Substitutions in a nanobody modelled against a CTP pyrophosphohydrolase

The target is a CTP pyrophosphohydrolase from an unclassified member of the Lachnospiraceae, possibly represented here by a single domain. The site centers on a strand running from V106 to R111, together with strand residues F118 and Y119, a helical face spanning F166 to F174, and a loop bearing K20, N21 and R22.

Target sequence: MESWDFNESNAMEQWDIFDKNRKKLNYTKPRKSNLEEGEYHLVVRIWIVDDKGNILLSKRNPSKRGGGLWECTGGSVLSGETTEQAVVREVKEELGIELDIAQGNVVMSERRDGHHDFYDIWLFRKNIRLDEIVFDKNEVIDVKWVTIEQYKKMFDNNEVMPTLGFFIEIYEKFISSIS

Starting nanobody: QVQLQESGGGLVQAGGSLRLSCAASGGTSSIIYMAWFRQAPGKAREFAAGINEIFGSTDYEDSVKGRFTISRDNAKNTMYLQMNSLKPEDTAVYYCAAGEIFIFDQRDKPEKYDYWGKGTQVTVSS

Structure prediction before any mutation:
């Protein structure tokens, strides 16, 4: 019998822990653990924009915190996986879609001291038919494509997760901008 | 073309204060992150402080944390570095830098920034 079989935290999702400079520390903590000052985990946020510039949104299950609001896919990076692996896994789990990592990149990566995380914001260019989406009803109850104008209106009307307003500026810099 | 121009450098006694300015002009709407780097004689150009243009968050190299404060004036499109409790080891040419992409763990790599000013000299005498 393996000694780590007695450790029920091996069956629970674990976070790799990082210092303030994003250097990986030599221990993990179970997901949703309280992190100490100077401890961080990794979080990804995944925006998908089609070739017409429309934004894919998903509606949170009403039973969850912030339920009934629109957002995009996000989640924690688990111990032992890269952020690229977490991006692919989260989108597949929530939307049933296989992302090709070559169709996107990190457009902003920032440390959030109040959240105890490093927040990687990914932007993908991908056409997805809504009938190809098989969402996890425990997480998501609806999906839709919206224009940037519709997104702005939805945000102003408190229909989008309040922490996601920053995407308007990201969209303007990476989708709308002429470079 | 984005252009960055530093000002406010000079000679100051140890323990004193100085405020640097970096005025940005041109197509600045593409900028996500701005930073101050410094280069002491005989040393590599090193990150000192940075500000995220989207989140407004700031970051500091450990040797300046608590003494330097980075800030921005949106109306003037100008970034500032308030330097207090200056030490002789703060003597360096200070450069303003700007990036169109920001990756936190690459913030200390000069080659990851797209635009640079020409630098302003800060000399701290004992």
């Amino acid at each position: 019998m393996e000694s780590w079989d007695f450790n029920e935290s091996n069956a629970m999702e674990q976070w790799d822990i990082f210092d303030k400079n994003r250097k990986k520390l030599n221990y993990t903590k179970p997901r949703k653990s309280n992190l100490e000052e100077g401890e961080y985990h990794l979080v990804v946020r995944i925006w998908i924009v089609d070739d017409k510039g429309n934004i894919l949104l998903s509606k949170r299950n009403p039973s969850k915190r912030g339920g009934g609001l629109w957002e995009c896919t996000g989640g924690s990076v688990l111990s032992g996986e890269t952020t690229e692996q977490a991006v692919v896994r989260e989108v597949k789990e929530e939307l049933g879609i296989e992302l090709d990592i070559a169709q996107g990149n990190v457009v902003m990566s920032e440390r959030r001291d109040g959240h105890h995380d490093f927040y990687d914001i990914w932007l993908f260019r991908k056409n997805i038919r809504l009938d190809e989406i098989v969402f996890d009803k425990n997480e998501v109850i609806d999906v839709k494509w919206v224009t940037i104008e519709q997104y702005k209106k939805m945000f102003d009307n408190n229909e989008v997760m309040p922490t996601l307003g920053f995407f308007i500026e990201i969209y303007e810099k990476f989708i709308s901008s002429i470079s | 073309q984005v252009q960055l121009q530093e000002s406010g450098g000079g000679l100051v006694q140890a323990g004193g204060s100085l405020r640097l300015s970096c005025a940005a002009s041109g197509g600045t709407s593409s900028i996500i992150y701005m930073a101050w780097f410094r280069q002491a004689p005989g040393k590599a150009r090193e990150f000192a402080a940075g500000i995220n243009e989207i989140f407004g968050s700031t970051d500091y190299e450990d040797s300046v944390k608590g003494r330097f404060t980075i800030s921005r004036d949106n109306a003037k499109n100008t970034m500032y570095l308030q330097m207090n409790s200056l030490k002789p080891e703060d003597t360096a040419v200070y450069y303003c830098a700007a990036g169109e992409i920001f990756i936190f763990d690459q913030r200390d790599k000069p080659e990851k920034y797209d635009y640079w000013g020409k630098g302003t000299q800060v000399t701290v005498s004992s």

Both chains are numbered sequentially, without an antibody numbering scheme. All structures and binding outcomes are computed predictions, not measurements. Each trial makes one substitution in the incumbent, the best design so far, and is judged against it.

The first trial, F55→S in CDR2, ranks far worse. The phenylalanine packs against the target's M108, E110, Y119, I121 and F166, a mostly hydrophobic patch. Serine keeps only a hydrogen bond to E110, while the binder's S57 loses its own bond to that residue. A small polar group apparently cannot replace the ring.

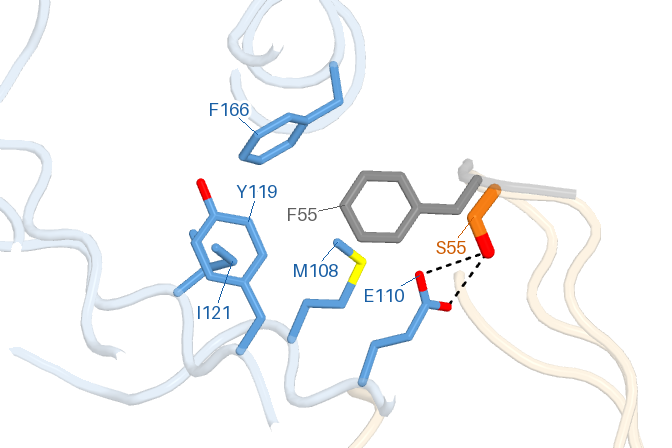
F55→S beside target residues M108, E110, Y119, I121 and F166, with the old side chain gray, the new one orange and the target's residues blue. Here and below, any dashes link polar atoms that lie close in one sampled model; the text goes by what most predictions agree on, which may be fewer bonds.

F55→Y is also strongly disfavored by the calculation. Tyrosine retains the packing except that on the target's I121, so the contacts hardly explain so large a drop. Its hydroxyl may be poorly accommodated in these nonpolar surroundings.

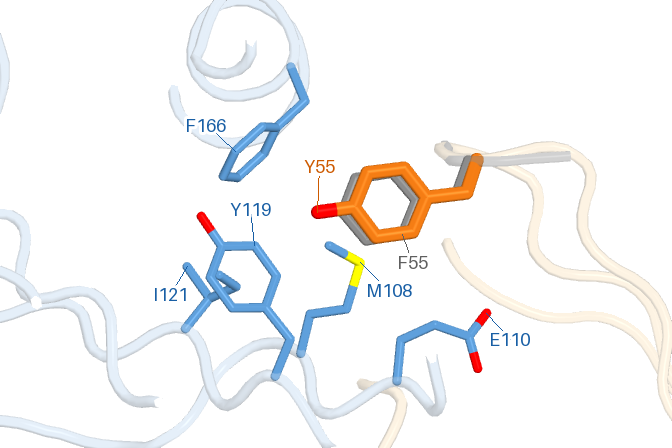
F55→Y with the target's M108, E110, Y119, I121 and F166.

In CDR3, F102→Y leaves the ranking about level. The phenylalanine lies along the target's M108, S109 and E110, pairing backbone to backbone with S109. Tyrosine preserves this and adds hydrogen bonds to the V107 backbone and to E110. Losses elsewhere, including the salt bridge from binder D59 to target R111, may offset those gains.

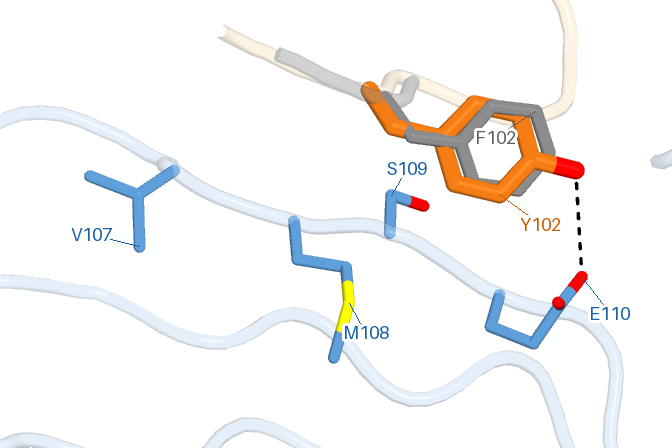
F102→Y with target residues V107 to E110.

R107→K, also in CDR3, makes no appreciable difference. The arginine hydrogen-bonds to the target's N21 but sits near the like-charged R111, whereas lysine makes no lasting contact. The binder's D59 again loses its salt bridge, and its I101 gains packing on target V107. The arginine's contacts seem to carry little net value.

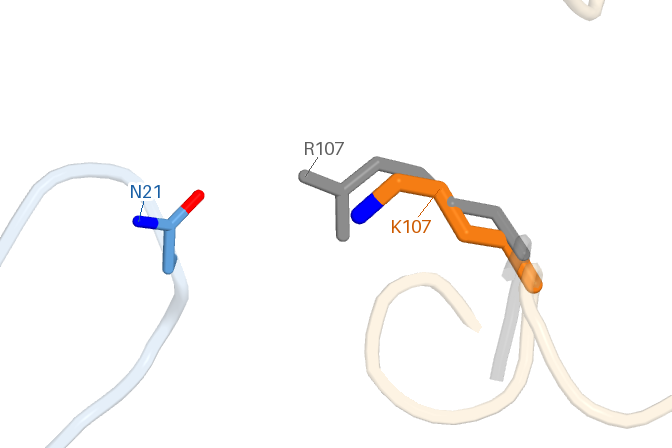
R107→K with the target's N21.

I31→F in CDR1 ranks better and becomes the incumbent. Both residues hydrogen-bond to the target's K173 through the backbone, and the ring adds no contact of its own. Binder I101 gains packing on target V107, but it did so in the previous trial without benefit, so the contacts leave this improvement unexplained.

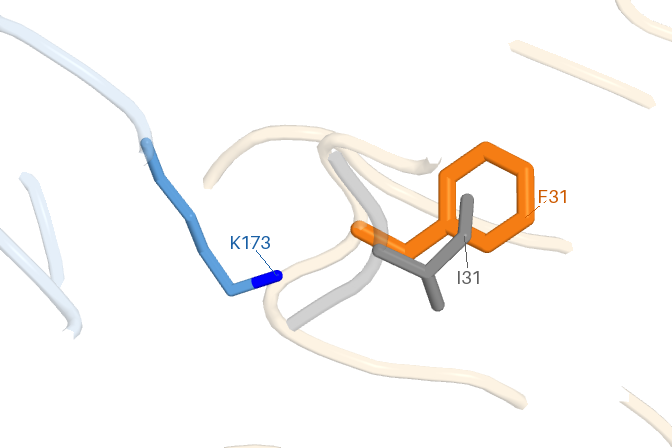
I31→F with the target's K173.

The calculation favors D59→H in CDR2, which is carried forward alongside F31. The aspartate's salt bridge with target R111 gives way to a histidine hydrogen bond to target E110, already the partner of binder N52 and S57. A donor plausibly suits the neighborhood of this glutamate better than another acid does. Binder R107 also no longer sits close to R111. The gain comes despite the loss of framework D62's salt bridge to target K20 and of binder F102's packing on target M108.

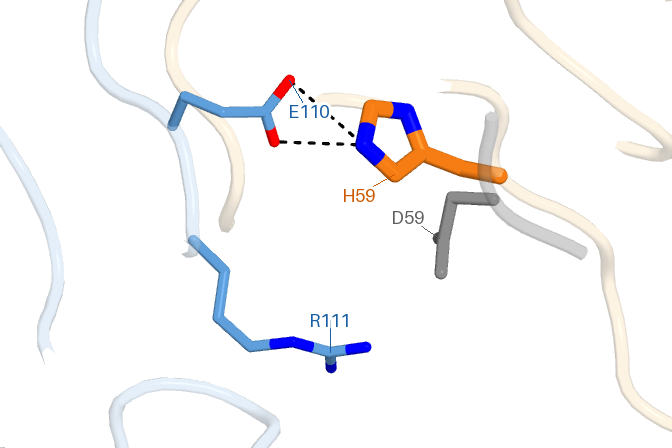
D59→H with the target's E110 and R111.

With N52→W in CDR2, the design ranks far worse. The asparagine hydrogen-bonds to the target's E110, and the tryptophan variant cannot be placed on the target with confidence. Crowding by the large indole is a reasonable guess, though no reliable contacts are available to support it.

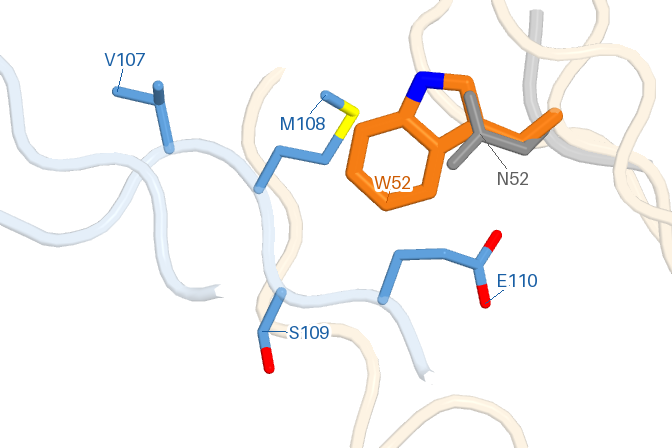
N52→W laid onto the incumbent's pose, with target residues V107 to E110.

F102→D is heavily disfavored. Backbone bonds to the target's V107 and S109 survive, but the ring's packing on S109 and E110 disappears, and a negative charge now sits beside E110. Binder F104 gains some packing, while in CDR2 N52 loses its hydrogen bond and I54 and F55 each lose part of their packing. Loss of the ring and charge repulsion probably both contribute.

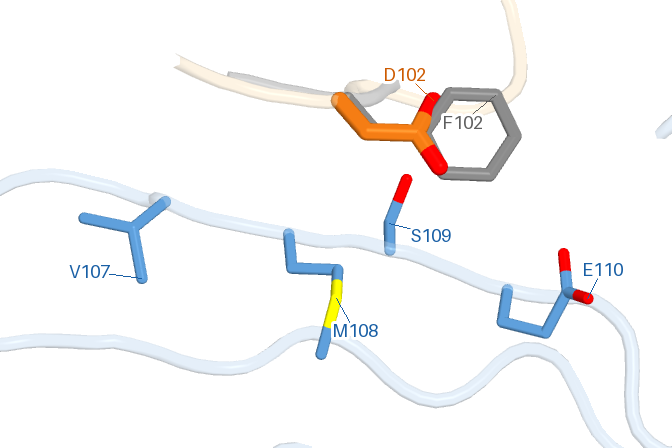
F102→D with target residues V107 to E110.

N52→D likewise ranks far below the incumbent, and its pose is too uncertain to interpret. Aspartate is nearly the size of asparagine, so bulk is an unlikely cause. More probably, replacing a hydrogen-bond donor with an acid is costly next to the target's E110.

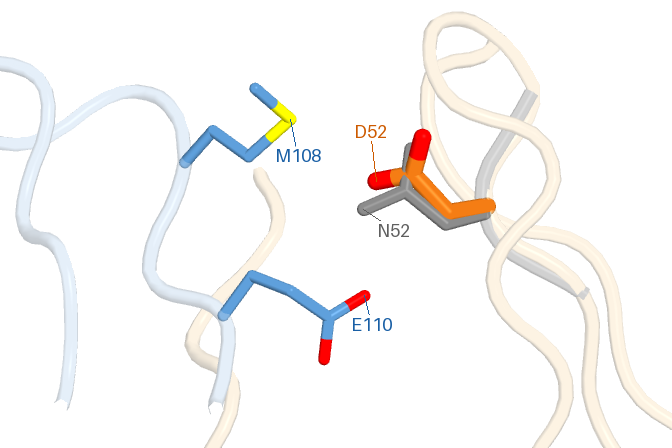
N52→D laid onto the incumbent's pose, with the target's M108 and E110.

F55→I ranks worse, though not drastically. Of the ring's packing on the target's M108, E110, Y119 and F166, isoleucine keeps only that on E110, which binder F104 now also touches. Taken with serine and tyrosine, this suggests that the position needs both nonpolar character and the reach of a phenyl ring.

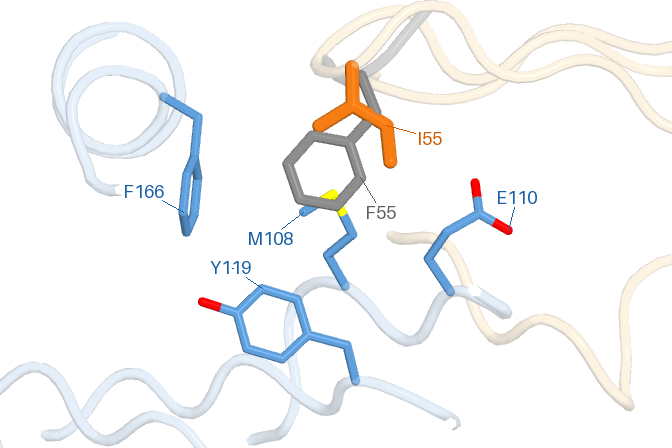
F55→I with the target's M108, E110, Y119 and F166.

The calculation strongly disfavors I103→P in CDR3. Isoleucine packs on the target's V106 and S109, while proline only grazes S109. Packing on target E110 also shifts from binder F102 to F104. Besides removing hydrophobic contact, proline may distort a stretch of backbone that pairs with the target strand on either side of it.

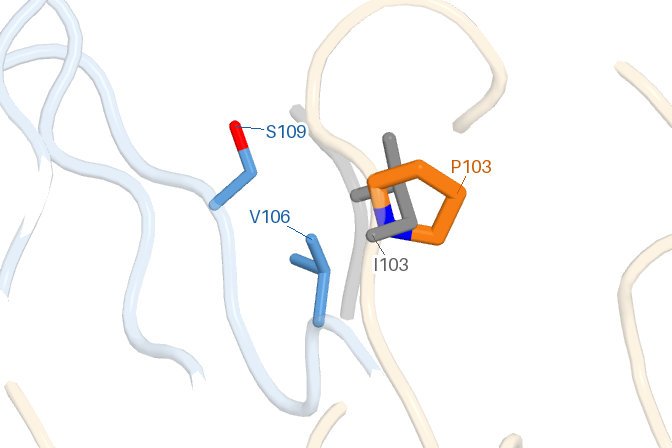
I103→P with the target's V106 and S109.

N52→S ranks much worse. Serine loses the hydrogen bond to the target's E110 and merely brushes M108. Binder F55 and F102 pick up some packing, but binder E53 comes close to the like-charged target E169. With a larger, an acidic and a smaller replacement all disfavored, the position appears to need a neutral donor of asparagine's length.

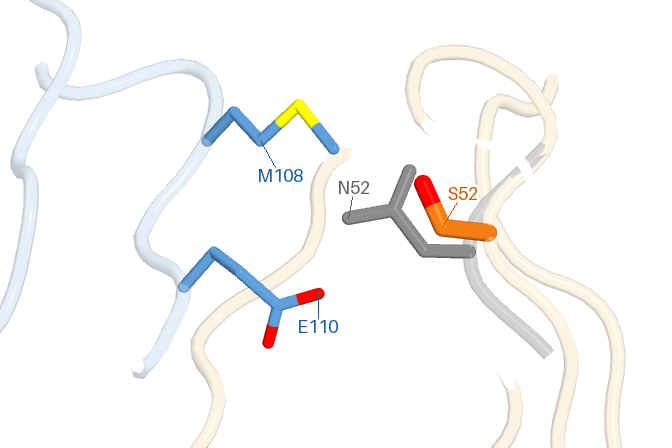
N52→S with the target's M108 and E110.

F102→R is disfavored by a wide margin. Arginine keeps the backbone bond to the target's S109 but not to V107, and packs on V107 and F174 instead of S109 and E110. Binder I101 loses its hold on V107 and F174, apparently displaced, and smaller gains elsewhere do not compensate. Since either charge fares badly and tyrosine is tolerated, the aromatic ring is probably what matters.

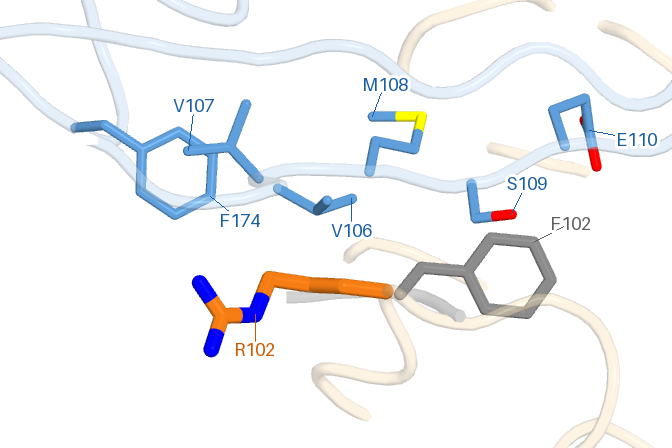
F102→R with target residues V106 to E110 and F174.

For F104→Y in CDR3, the ranking is essentially unchanged. Tyrosine retains the backbone bond to the target's S109 and the packing on R111 and F118, adding contact with E110 and a hydrogen bond to R111. That bond may only repay the cost of taking the hydroxyl out of water.

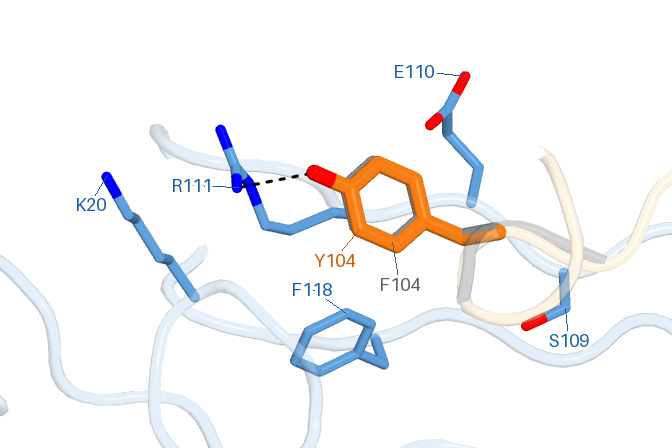
F104→Y with the target's K20, S109, E110, R111 and F118.

S29→W in CDR1 ranks about the same as the incumbent. Serine and tryptophan alike make only glancing contact with the target's K173, which suggests that this position lies at the margin of the interface.

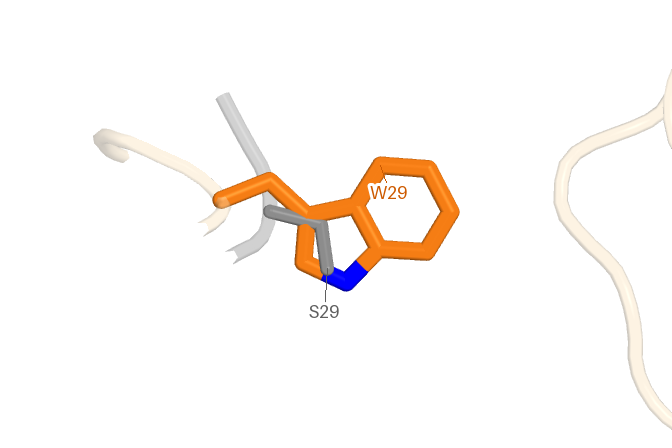
S29→W, with no target residue near enough to be drawn.

The best design overall carries I31→F + D59→H. It ranks far better than the starting nanobody, and its interface is predicted with confidence.

Final nanobody: QVQLQESGGGLVQAGGSLRLSCAASGGTSSFIYMAWFRQAPGKAREFAAGINEIFGSTHYEDSVKGRFTISRDNAKNTMYLQMNSLKPEDTAVYYCAAGEIFIFDQRDKPEKYDYWGKGTQVTVSS

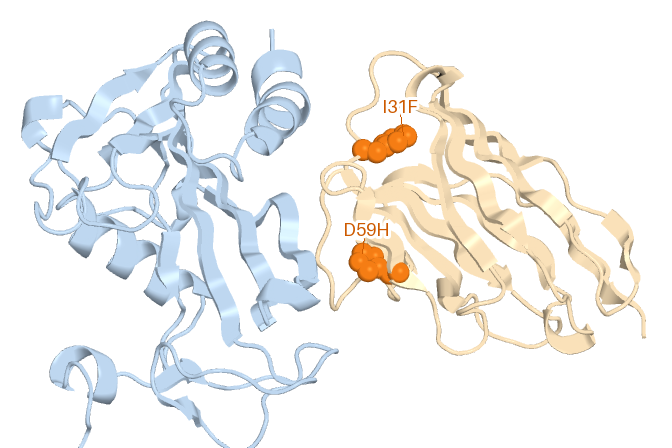
The final complex, with the target pale blue, the binder pale orange and the side chains that differ from the start as orange spheres.

The predictions favor a binder whose CDR3 pairs backbone to backbone with the target strand at V107 and S109, with aromatic residues at binder positions 102 and 104 and a nonpolar side chain such as isoleucine between them. In CDR2, they favor phenylalanine at 55 against the target's M108, Y119 and F166, and hydrogen-bond donors around target E110, notably asparagine at 52 and histidine at 59. Binder I32, I54 and I101 supply further packing on the helical face, although none is varied here. Phenylalanine is preferred to isoleucine at binder position 31 for reasons that remain unclear, while 29 and 107 tolerate the changes tried. The calculation argues against acids near target E110, either charge at binder position 102, proline at 103, a larger or smaller residue at 52, and a hydroxyl or a shorter side chain at 55.